Target: 2-deoxystreptamine N-acetyl-D-glucosaminyltransferase

Target sequence: MGSPLHTVHGVLSLDVGGLERLVLGLVRHGVQAGHRVSVVCVEAPGQLAAEAAGAAVVSLDKPPGRQQAFVARAAETLSRLRPDVVHTHQIGAAWYLGPAARSLGIPVVHTEHGNHFARLGSRLAALKARLVFRSAARSVDRFCCVSDEIAAAVTRWRTVPRGKVLVVPNGIPLDPGPGLPDPAAVRASLGIPADAPVVGTVGRLVEVKRQDLLIRAVARLRAGFPGVHLVLVGDGPERGRLEAVAREAGLADQTHFLGYHPRPEAVLGIMTAFALTSRSEGFPVSLLEAWRAGVPVASAAVGGIPAVVSDGVSGLLFPPGDDAAAAAALARLLGDPALAGRVGRAGRQTFEANYTLDRMAATYEELYREREAAPRAG

Starting minibinder sequence: MTIEEFLEEFEYMIESGASLDEKIEFMADQFDKFEDEDDFDEFVKEMMKYLIEKGFDDDFDEFIE

Predicted complex (target, then binder):
Amino acid sequence: MGSPLHTVHGVLSLDVGGLERLVLGLVRHGVQAGHRVSVVCVEAPGQLAAEAAGAAVVSLDKPPGRQQAFVARAAETLSRLRPDVVHTHQIGAAWYLGPAARSLGIPVVHTEHGNHFARLGSRLAALKARLVFRSAARSVDRFCCVSDEIAAAVTRWRTVPRGKVLVVPNGIPLDPGPGLPDPAAVRASLGIPADAPVVGTVGRLVEVKRQDLLIRAVARLRAGFPGVHLVLVGDGPERGRLEAVAREAGLADQTHFLGYHPRPEAVLGIMTAFALTSRSEGFPVSLLEAWRAGVPVASAAVGGIPAVVSDGVSGLLFPPGDDAAAAAALARLLGDPALAGRVGRAGRQTFEANYTLDRMAATYEELYREREAAPRAG
Amino acid sequence: MTIEEFLEEFEYMIESGASLDEKIEFMADQFDKFEDEDDFDEFVKEMMKYLIEKGFDDDFDEFIE
Repeated sequence: MGSPLHTVHGVLSLDVGGLERLVLGLVRHGVQAGHRVSVVCVEAPGQLAAEAAGAAVVSLDKPPGRQQAFVARAAETLSRLRPDVVHTHQIGAAWYLGPAARSLGIPVVHTEHGNHFARLGSRLAALKARLVFRSAARSVDRFCCVSDEIAAAVTRWRTVPRGKVLVVPNGIPLDPGPGLPDPAAVRASLGIPADAPVVGTVGRLVEVKRQDLLIRAVARLRAGFPGVHLVLVGDGPERGRLEAVAREAGLADQTHFLGYHPRPEAVLGIMTAFALTSRSEGFPVSLLEAWRAGVPVASAAVGGIPAVVSDGVSGLLFPPGDDAAAAAALARLLGDPALAGRVGRAGRQTFEANYTLDRMAATYEELYREREAAPRAG
Repeated sequence: MTIEEFLEEFEYMIESGASLDEKIEFMADQFDKFEDEDDFDEFVKEMMKYLIEKGFDDDFDEFIE
């Protein structure tokens, strides 16, 4: 255990999302380890700012758009805070806090949570992305990627020097904490019969998550599982469209849009199977939450997921964009309790061995302390 | 490719009336051809400045926001 640090986590905001929940996990872990922890939000603080208990939250309140003057505002803030390290999340936070930290001699660790290069529509869009990422990376000492797929992308596009790049998988607490409701009570509150199969997902309701594909997969399941219910935990701009998809599929009475839930583990406890139908993912925190709950996972084989899920063992993988294949994977889990039990246990074991918050935080702490290790070169 | 070689050709393209598409293609083609990292970082800085001056920075906000 090294000496206490003052760490700054830089984000655009602490809005509701997986990345922000991951950052709050790191904040809480750092405070409990005896570090001083601050969060600097480049934009407004966001809905989750109140959950940064034990840490100072400072907002620069940057308005929309590129505002170069906010590098100086960031430098003023960092000069007052005097952190030992700045850990940025999201390239936009690195864009402002990176140069500010560099001007003060403060090391910068960056974590990239998504693959911004996975789908770019033109050579101009690709050029712009490469220029932005390379510019921000100049101020970053270590460029961490949550998956091998992201690390390969930033290297392939020559946006981050290979010597700065490493992979640090996401981690969440081993224990979800006390006070979770009885699963039977949660089912009753939703009008879900005690023995009904439940397919669920956790995440923002946005186009890239393709919850529309999940709704269509569940509609196909009704032929073999007429009592199946679907629960969607999260909110977002796609909600109205997804409600319409559920109605058109004849699932309105069996689909539950629960909105943001501060404790999604409370809903995971009612699920027979957890599903991800995304077109793209970095390393979804919700996958880890399902694994921690022992819920068997069926997921599209996208992004970082194929590197961490062993198909047929710790989850069932299916081709992205294929609602029939998603339905087939889910049907296997709903129709074979022995398989579902084995997959759920294997997922739990994989989580416990590799993807805990303690392991992730220990790796980042090693990176935070790299300046304490003297260079060997003369 | 050095930054001096790149800027000589880029300036010639401007003077000779090359289209924006031709200049973008040249930037994209040269992106991986810099051997010196300081030259490459200067290339990145100058090309960002150029695209901002030409009003093509709206997608930059997507990555920074």

The structures and binding effects described here, however plausible, were computed rather than measured.

## Mutant 1: Val44Phe/Phe60Pro

Val44Phe/Phe60Pro greatly reduced predicted binding relative to the starting design, which remained the running best. Binder Val44, in helix 3, had rested on target Leu131 and Arg134, and binder Phe60, in helix 4, on target Lys128 and Val132. The mutant could not be placed reliably. Crowding by phenylalanine or helix disruption by proline could have been responsible.

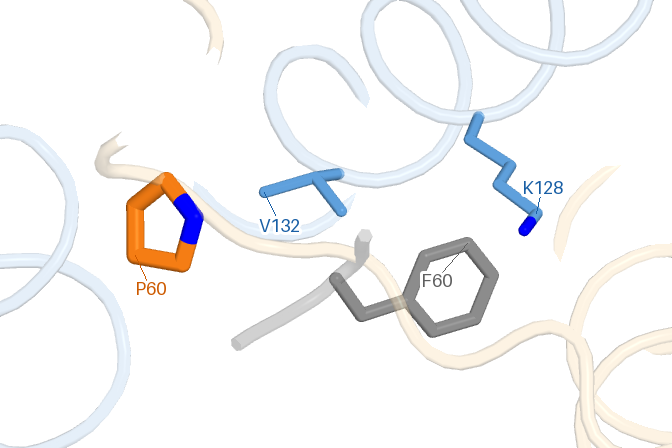
Phe60Pro laid onto the earlier pose near target Lys128 and Val132, with the old side chain gray, the new one orange and target residues blue. These views use one predicted model apiece and draw its polar contacts as dashes; the discussion ignores those that don't recur across predictions.

## Mutant 2: Ile24Val/Ile64Leu

Ile24Val/Ile64Leu improved predicted binding and became the running best. In helix 2, binder Val24 kept isoleucine's contact with target Leu124 and added Arg123. In helix 4, binder Leu64 still lay against target Arg66 and Trp95 but exchanged Tyr96 for Gly92 and Val132. A better nonpolar fit may have outweighed two losses: binder Asp41's salt bridge to target Arg138 and binder Phe63's contact with target His116.

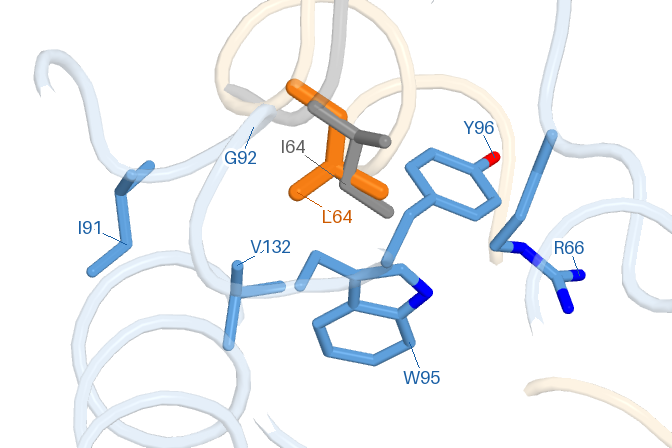
Ile64Leu among target Arg66, Gly92, Trp95, Tyr96 and Val132.

## Mutant 3: Asp29Ser/Asp41Glu

Asp29Ser/Asp41Glu was strongly disfavored by the calculation. Binder Asp29 had formed a salt bridge with target Arg123, while binder Asp41 had paired with target Arg134 and leaned on Arg138. No dependable complex emerged. Serine removed one charge and glutamate extended the other's reach, so either could have upset the pairing with these arginines.

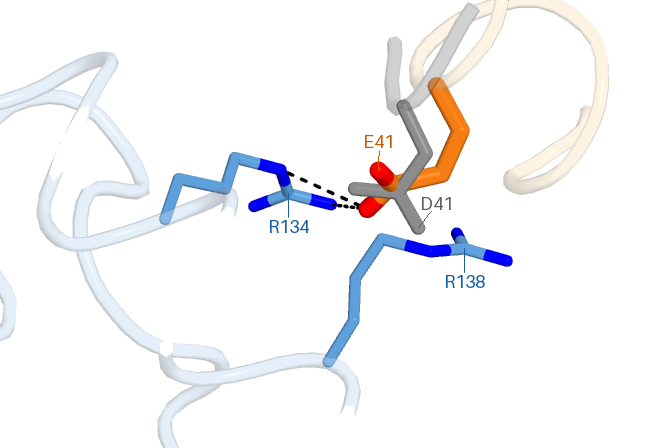
Asp41Glu beside target Arg134 and Arg138.

## Mutant 4: Lys33Arg/Asp41Phe

With Lys33Arg/Asp41Phe, predicted affinity was much lower. Binder Lys33 had only grazed target Arg158, and arginine preserved its charge, whereas phenylalanine could not replace binder Asp41's salt bridge to target Arg134. That made position 41 the likelier cause, although the mutant's placement was too uncertain to reveal new contacts.

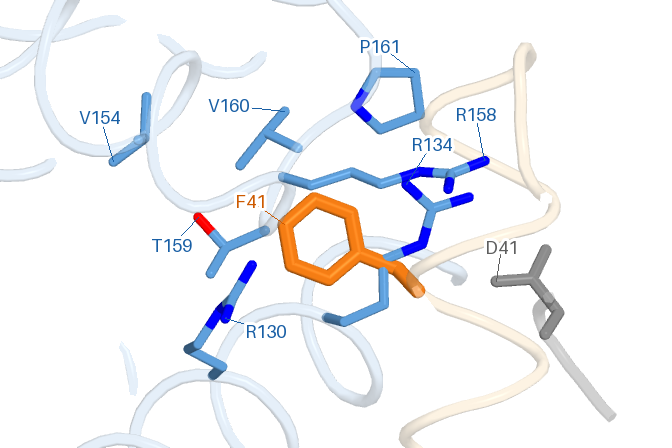
Asp41Phe superimposed on the earlier pose, near target Arg130, Arg134, Arg158 and Pro161.

## Mutant 5: Met47Trp/Asp59Ser

Predicted binding of Met47Trp/Asp59Ser was sharply reduced. Binder Met47, in helix 3, had touched target Leu131, and binder Asp59, in helix 4, had made a salt bridge with target Lys128. The calculation found no convincing bound arrangement. Tryptophan may have been too bulky for a site that held flexible methionine, and the lost charge may have contributed.

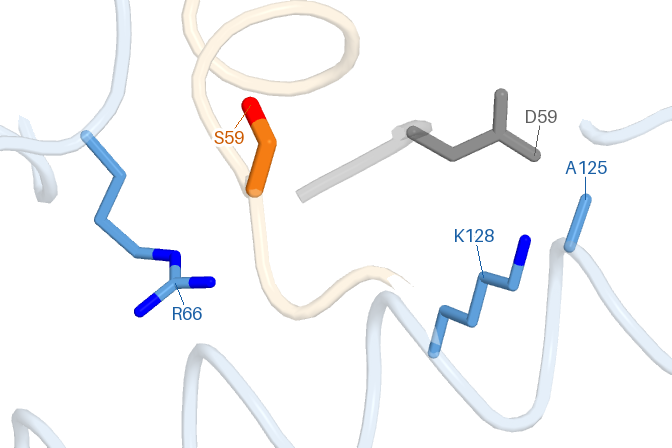
Asp59Ser laid onto the earlier pose, with target Arg66, Ala125 and Lys128.

## Mutant 6: Phe34His/Phe63Ala

Phe34His/Phe63Ala had lower predicted affinity than the running best. Binder loop residue 34 lost its backbone hydrogen bond to target Arg158. Binder Phe63 had covered target Leu120, Lys128, Ala129 and Val132; alanine retained only Ala129, while adding a backbone hydrogen bond to target His116. Binder Glu65 also lost its salt bridge to target Lys62. Thinner packing and the released loop were both plausible causes.

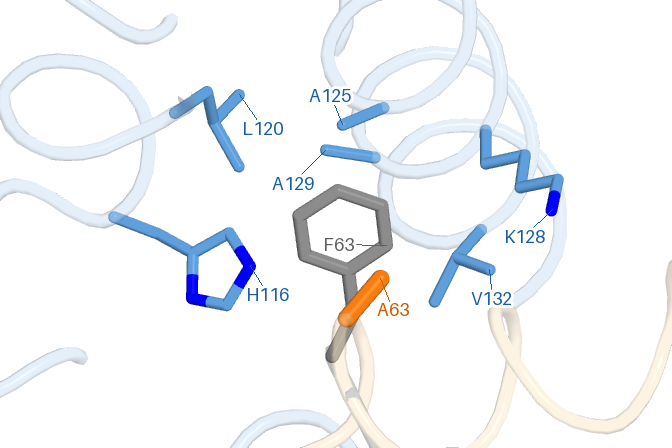
Phe63Ala among target His116, Leu120, Lys128, Ala129 and Val132.

## Mutant 7: Met27Arg/Phe31Lys

Met27Arg/Phe31Lys was heavily disfavored by the calculation. Both original helix 2 residues had contacted target Leu127, with binder Phe31 also reaching target Arg130, Leu131 and Arg158. The mutant had no trustworthy binding position. Two positive charges probably suited neither the target's leucines nor the arginines around them.

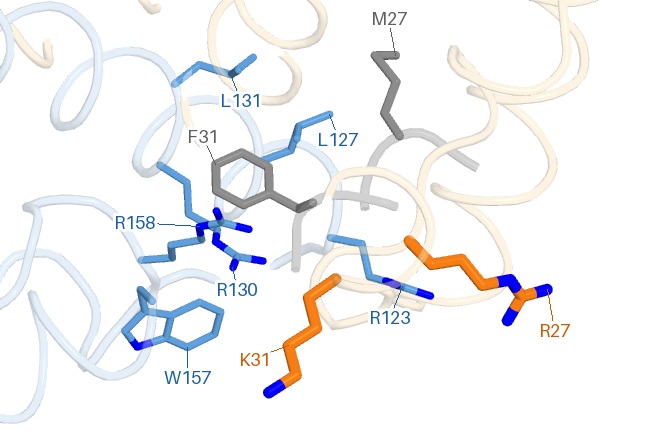
Met27Arg/Phe31Lys overlaid on the earlier pose, near target Leu127, Arg130, Leu131 and Arg158.

## Mutant 8: Ile3Leu/Phe56Leu

For Ile3Leu/Phe56Leu, predicted affinity was higher, making it the running best. Binder position 3, in helix 1, had no persistent target contact before or after, and loop position 56 kept its backbone hydrogen bond to target Lys128. Elsewhere, binder Leu64 gained a backbone hydrogen bond with target Gly92, while binder Glu65 lost its links to target Lys62 and Gly65. These contacts did not clearly explain the gain.

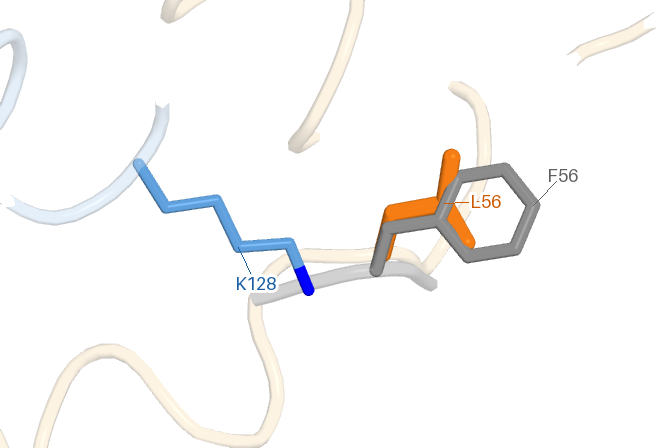
Phe56Leu beside target Lys128.

## Mutant 9: Leu64His/Glu65Met

Leu64His/Glu65Met left predicted binding essentially unchanged and was not carried forward. Binder Leu64 had nestled among target Arg66, Ile91, Gly92, Trp95 and Val132, whereas histidine touched only target Leu12. Binder Met65 made no lasting contact but removed a negative charge near target Glu43. Relief of that repulsion may have offset the lost packing, or the binder's tip may have contributed little.

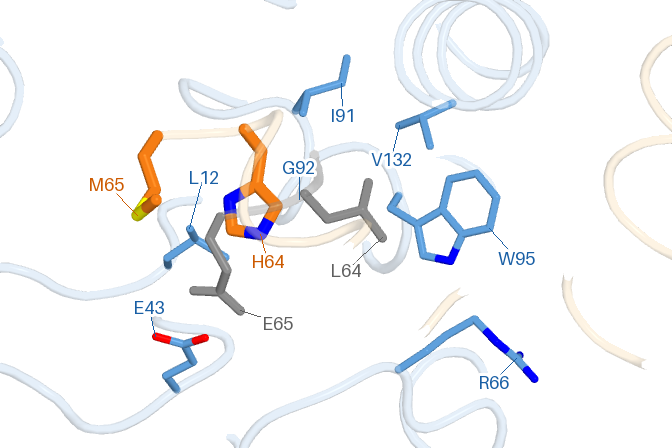
Leu64His/Glu65Met with target Leu12, Glu43, Arg66 and Trp95.

## Mutant 10: Met47Ile/Met48Tyr

Met47Ile/Met48Tyr gave far lower predicted affinity. Both helix 3 methionines had lain against target Leu131, and binder Met48 also against target Trp95 and Val132. The binder shifted, bringing its Ile47 to target Leu127, leaving its Tyr48 without a stable partner and breaking salt bridges to target Arg123 and Arg130. Branched or aromatic side chains may have fitted this patch less readily than methionine.

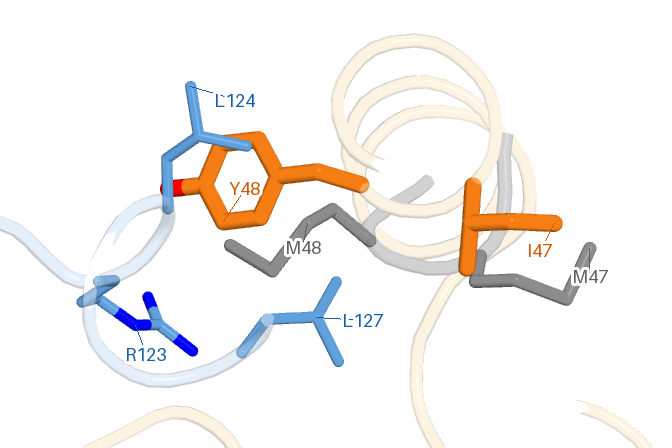
Met47Ile/Met48Tyr with the old binder laid onto the new pose, showing target Arg123, Leu124 and Leu127.

## Mutant 11: Phe34Val/Phe40Leu

Phe34Val/Phe40Leu was favored by the calculation and became the running best. Binder Val34 preserved the backbone hydrogen bond to target Arg158, and binder Leu40, in helix 3, still met target Arg134 and Arg158. Nearby, binder Glu37 gained a backbone hydrogen bond to target Arg134 and contact with Pro161. Target Leu127 now touched binder Val24 instead of Phe31. The smaller side chains may have let this region settle more closely, though neither was tested alone.

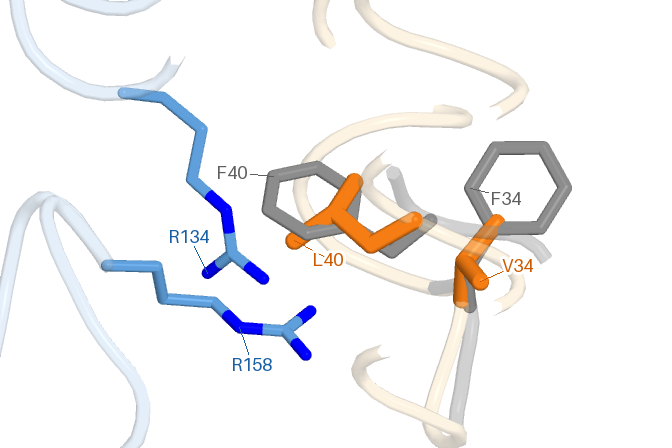
Phe34Val/Phe40Leu beside target Arg134 and Arg158.

## Mutant 12: Met27Glu/Glu37Val

With Met27Glu/Glu37Val, predicted binding was greatly reduced. Binder Glu27 still touched target Leu127, but set a charge against a nonpolar side chain. Binder Glu37 had held salt bridges to target Arg134 and Arg158, whereas valine merely brushed Arg134. Both substitutions plausibly mismatched their surroundings.

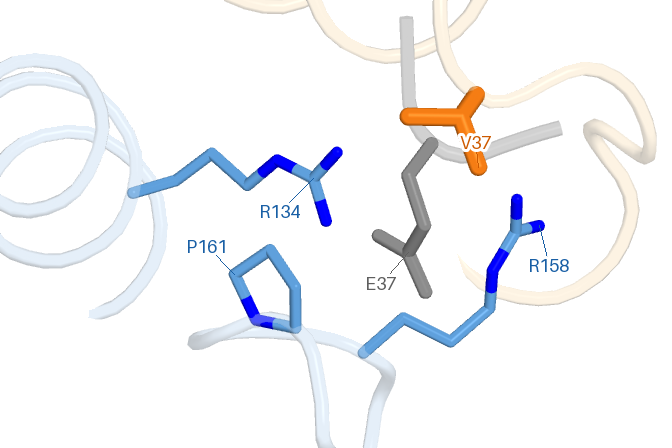
Glu37Val near target Arg134, Arg158 and Pro161.

## Mutant 13: Lys45Ser/Asp59Ser

The predicted affinity of Lys45Ser/Asp59Ser was about the same, so the running best stood. Binder Ser45 removed a positive charge near target Arg138, and binder Ser59 replaced the salt bridge to target Lys128 with a hydrogen bond. These effects may have cancelled. Tolerance of Asp59Ser here suggested that Met47Trp had been the greater problem in mutant 5, although the backgrounds differed.

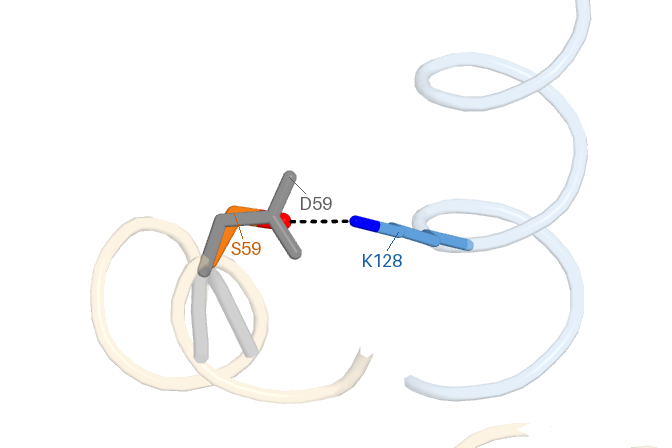
Asp59Ser beside target Lys128.

## Mutant 14: Glu25Asp/Phe31Ile

Glu25Asp/Phe31Ile left predicted binding roughly unchanged and was not retained. Binder Asp25 maintained the salt bridge to target Arg123. Binder Ile31 gave up target Leu131 and Arg134 but kept its contact with Arg130 and its backbone hydrogen bond to Arg158. Conserved chemistry, perhaps helped by a new salt bridge from binder Glu42 to target Arg138, seemed sufficient.

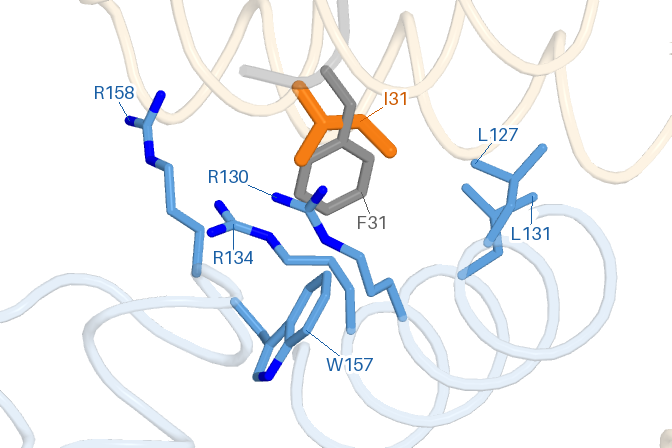
Phe31Ile among target Arg130, Leu131, Arg134 and Arg158.

## Mutant 15: Met27Ile/Leu40Tyr

Met27Ile/Leu40Tyr reduced predicted binding. Binder Ile27 stayed on target Leu127, while binder Tyr40 kept leucine's partners and added a hydrogen bond to target Arg130. However, binder Phe31 lost its contact with that arginine and its backbone hydrogen bond to target Arg158. The larger tyrosine may have displaced its neighbor, though branching at position 27 could also have mattered.

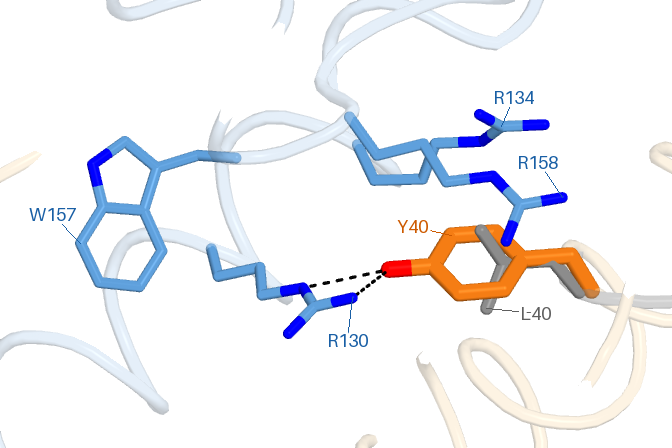
Leu40Tyr near target Arg130, Arg134, Trp157 and Arg158.

## The resulting design and the target's preferences

Mutant 11 was the best overall, carrying Ile3Leu/Ile24Val/Phe34Val/Phe40Leu/Phe56Leu/Ile64Leu. Its predicted affinity was far higher than the starting design's, and its interface was modelled with confidence.

Final sequence: MTLEEFLEEFEYMIESGASLDEKVEFMADQFDKVEDEDDLDEFVKEMMKYLIEKGLDDDFDEFLE

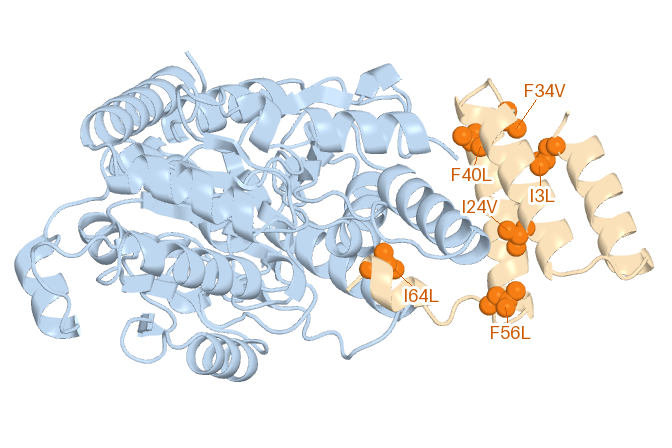
The whole final complex, with the target pale blue, the binder pale orange and side chains that differ from the start as orange spheres.

The predictions favored a nonpolar binder face bordered by acidic residues. Binder Val24 and Met27 covered target Leu127; binder Phe31, Val44, Met47 and Met48 gathered around target Leu131; and binder Phe60, Phe63 and Leu64 met target Val132. Around them, binder Glu25, Asp32, Glu37 and Asp41 paired with the target's Arg123, Arg130, Arg134 and Arg158 cluster, while binder Asp57, Asp59 and Asp61 engaged target Arg66 and Lys128.

Because substitutions came in pairs, preferences at single positions remained inferences. The calculation favored modest aliphatic side chains at binder positions 24, 34, 40, 56 and 64, while retaining methionine at 27, 47 and 48, phenylalanine at 60 and 63, glutamate at 37 and aspartate at 41. It tolerated binder Asp25, Ile31, Ser45, Ser59 and an altered C-terminal tip. It disfavored pairs that put charge at 27 or 31, aromatic bulk at 44, 47 or 48, tyrosine at 40 or proline in helix 4, or that removed acids facing the target's arginines.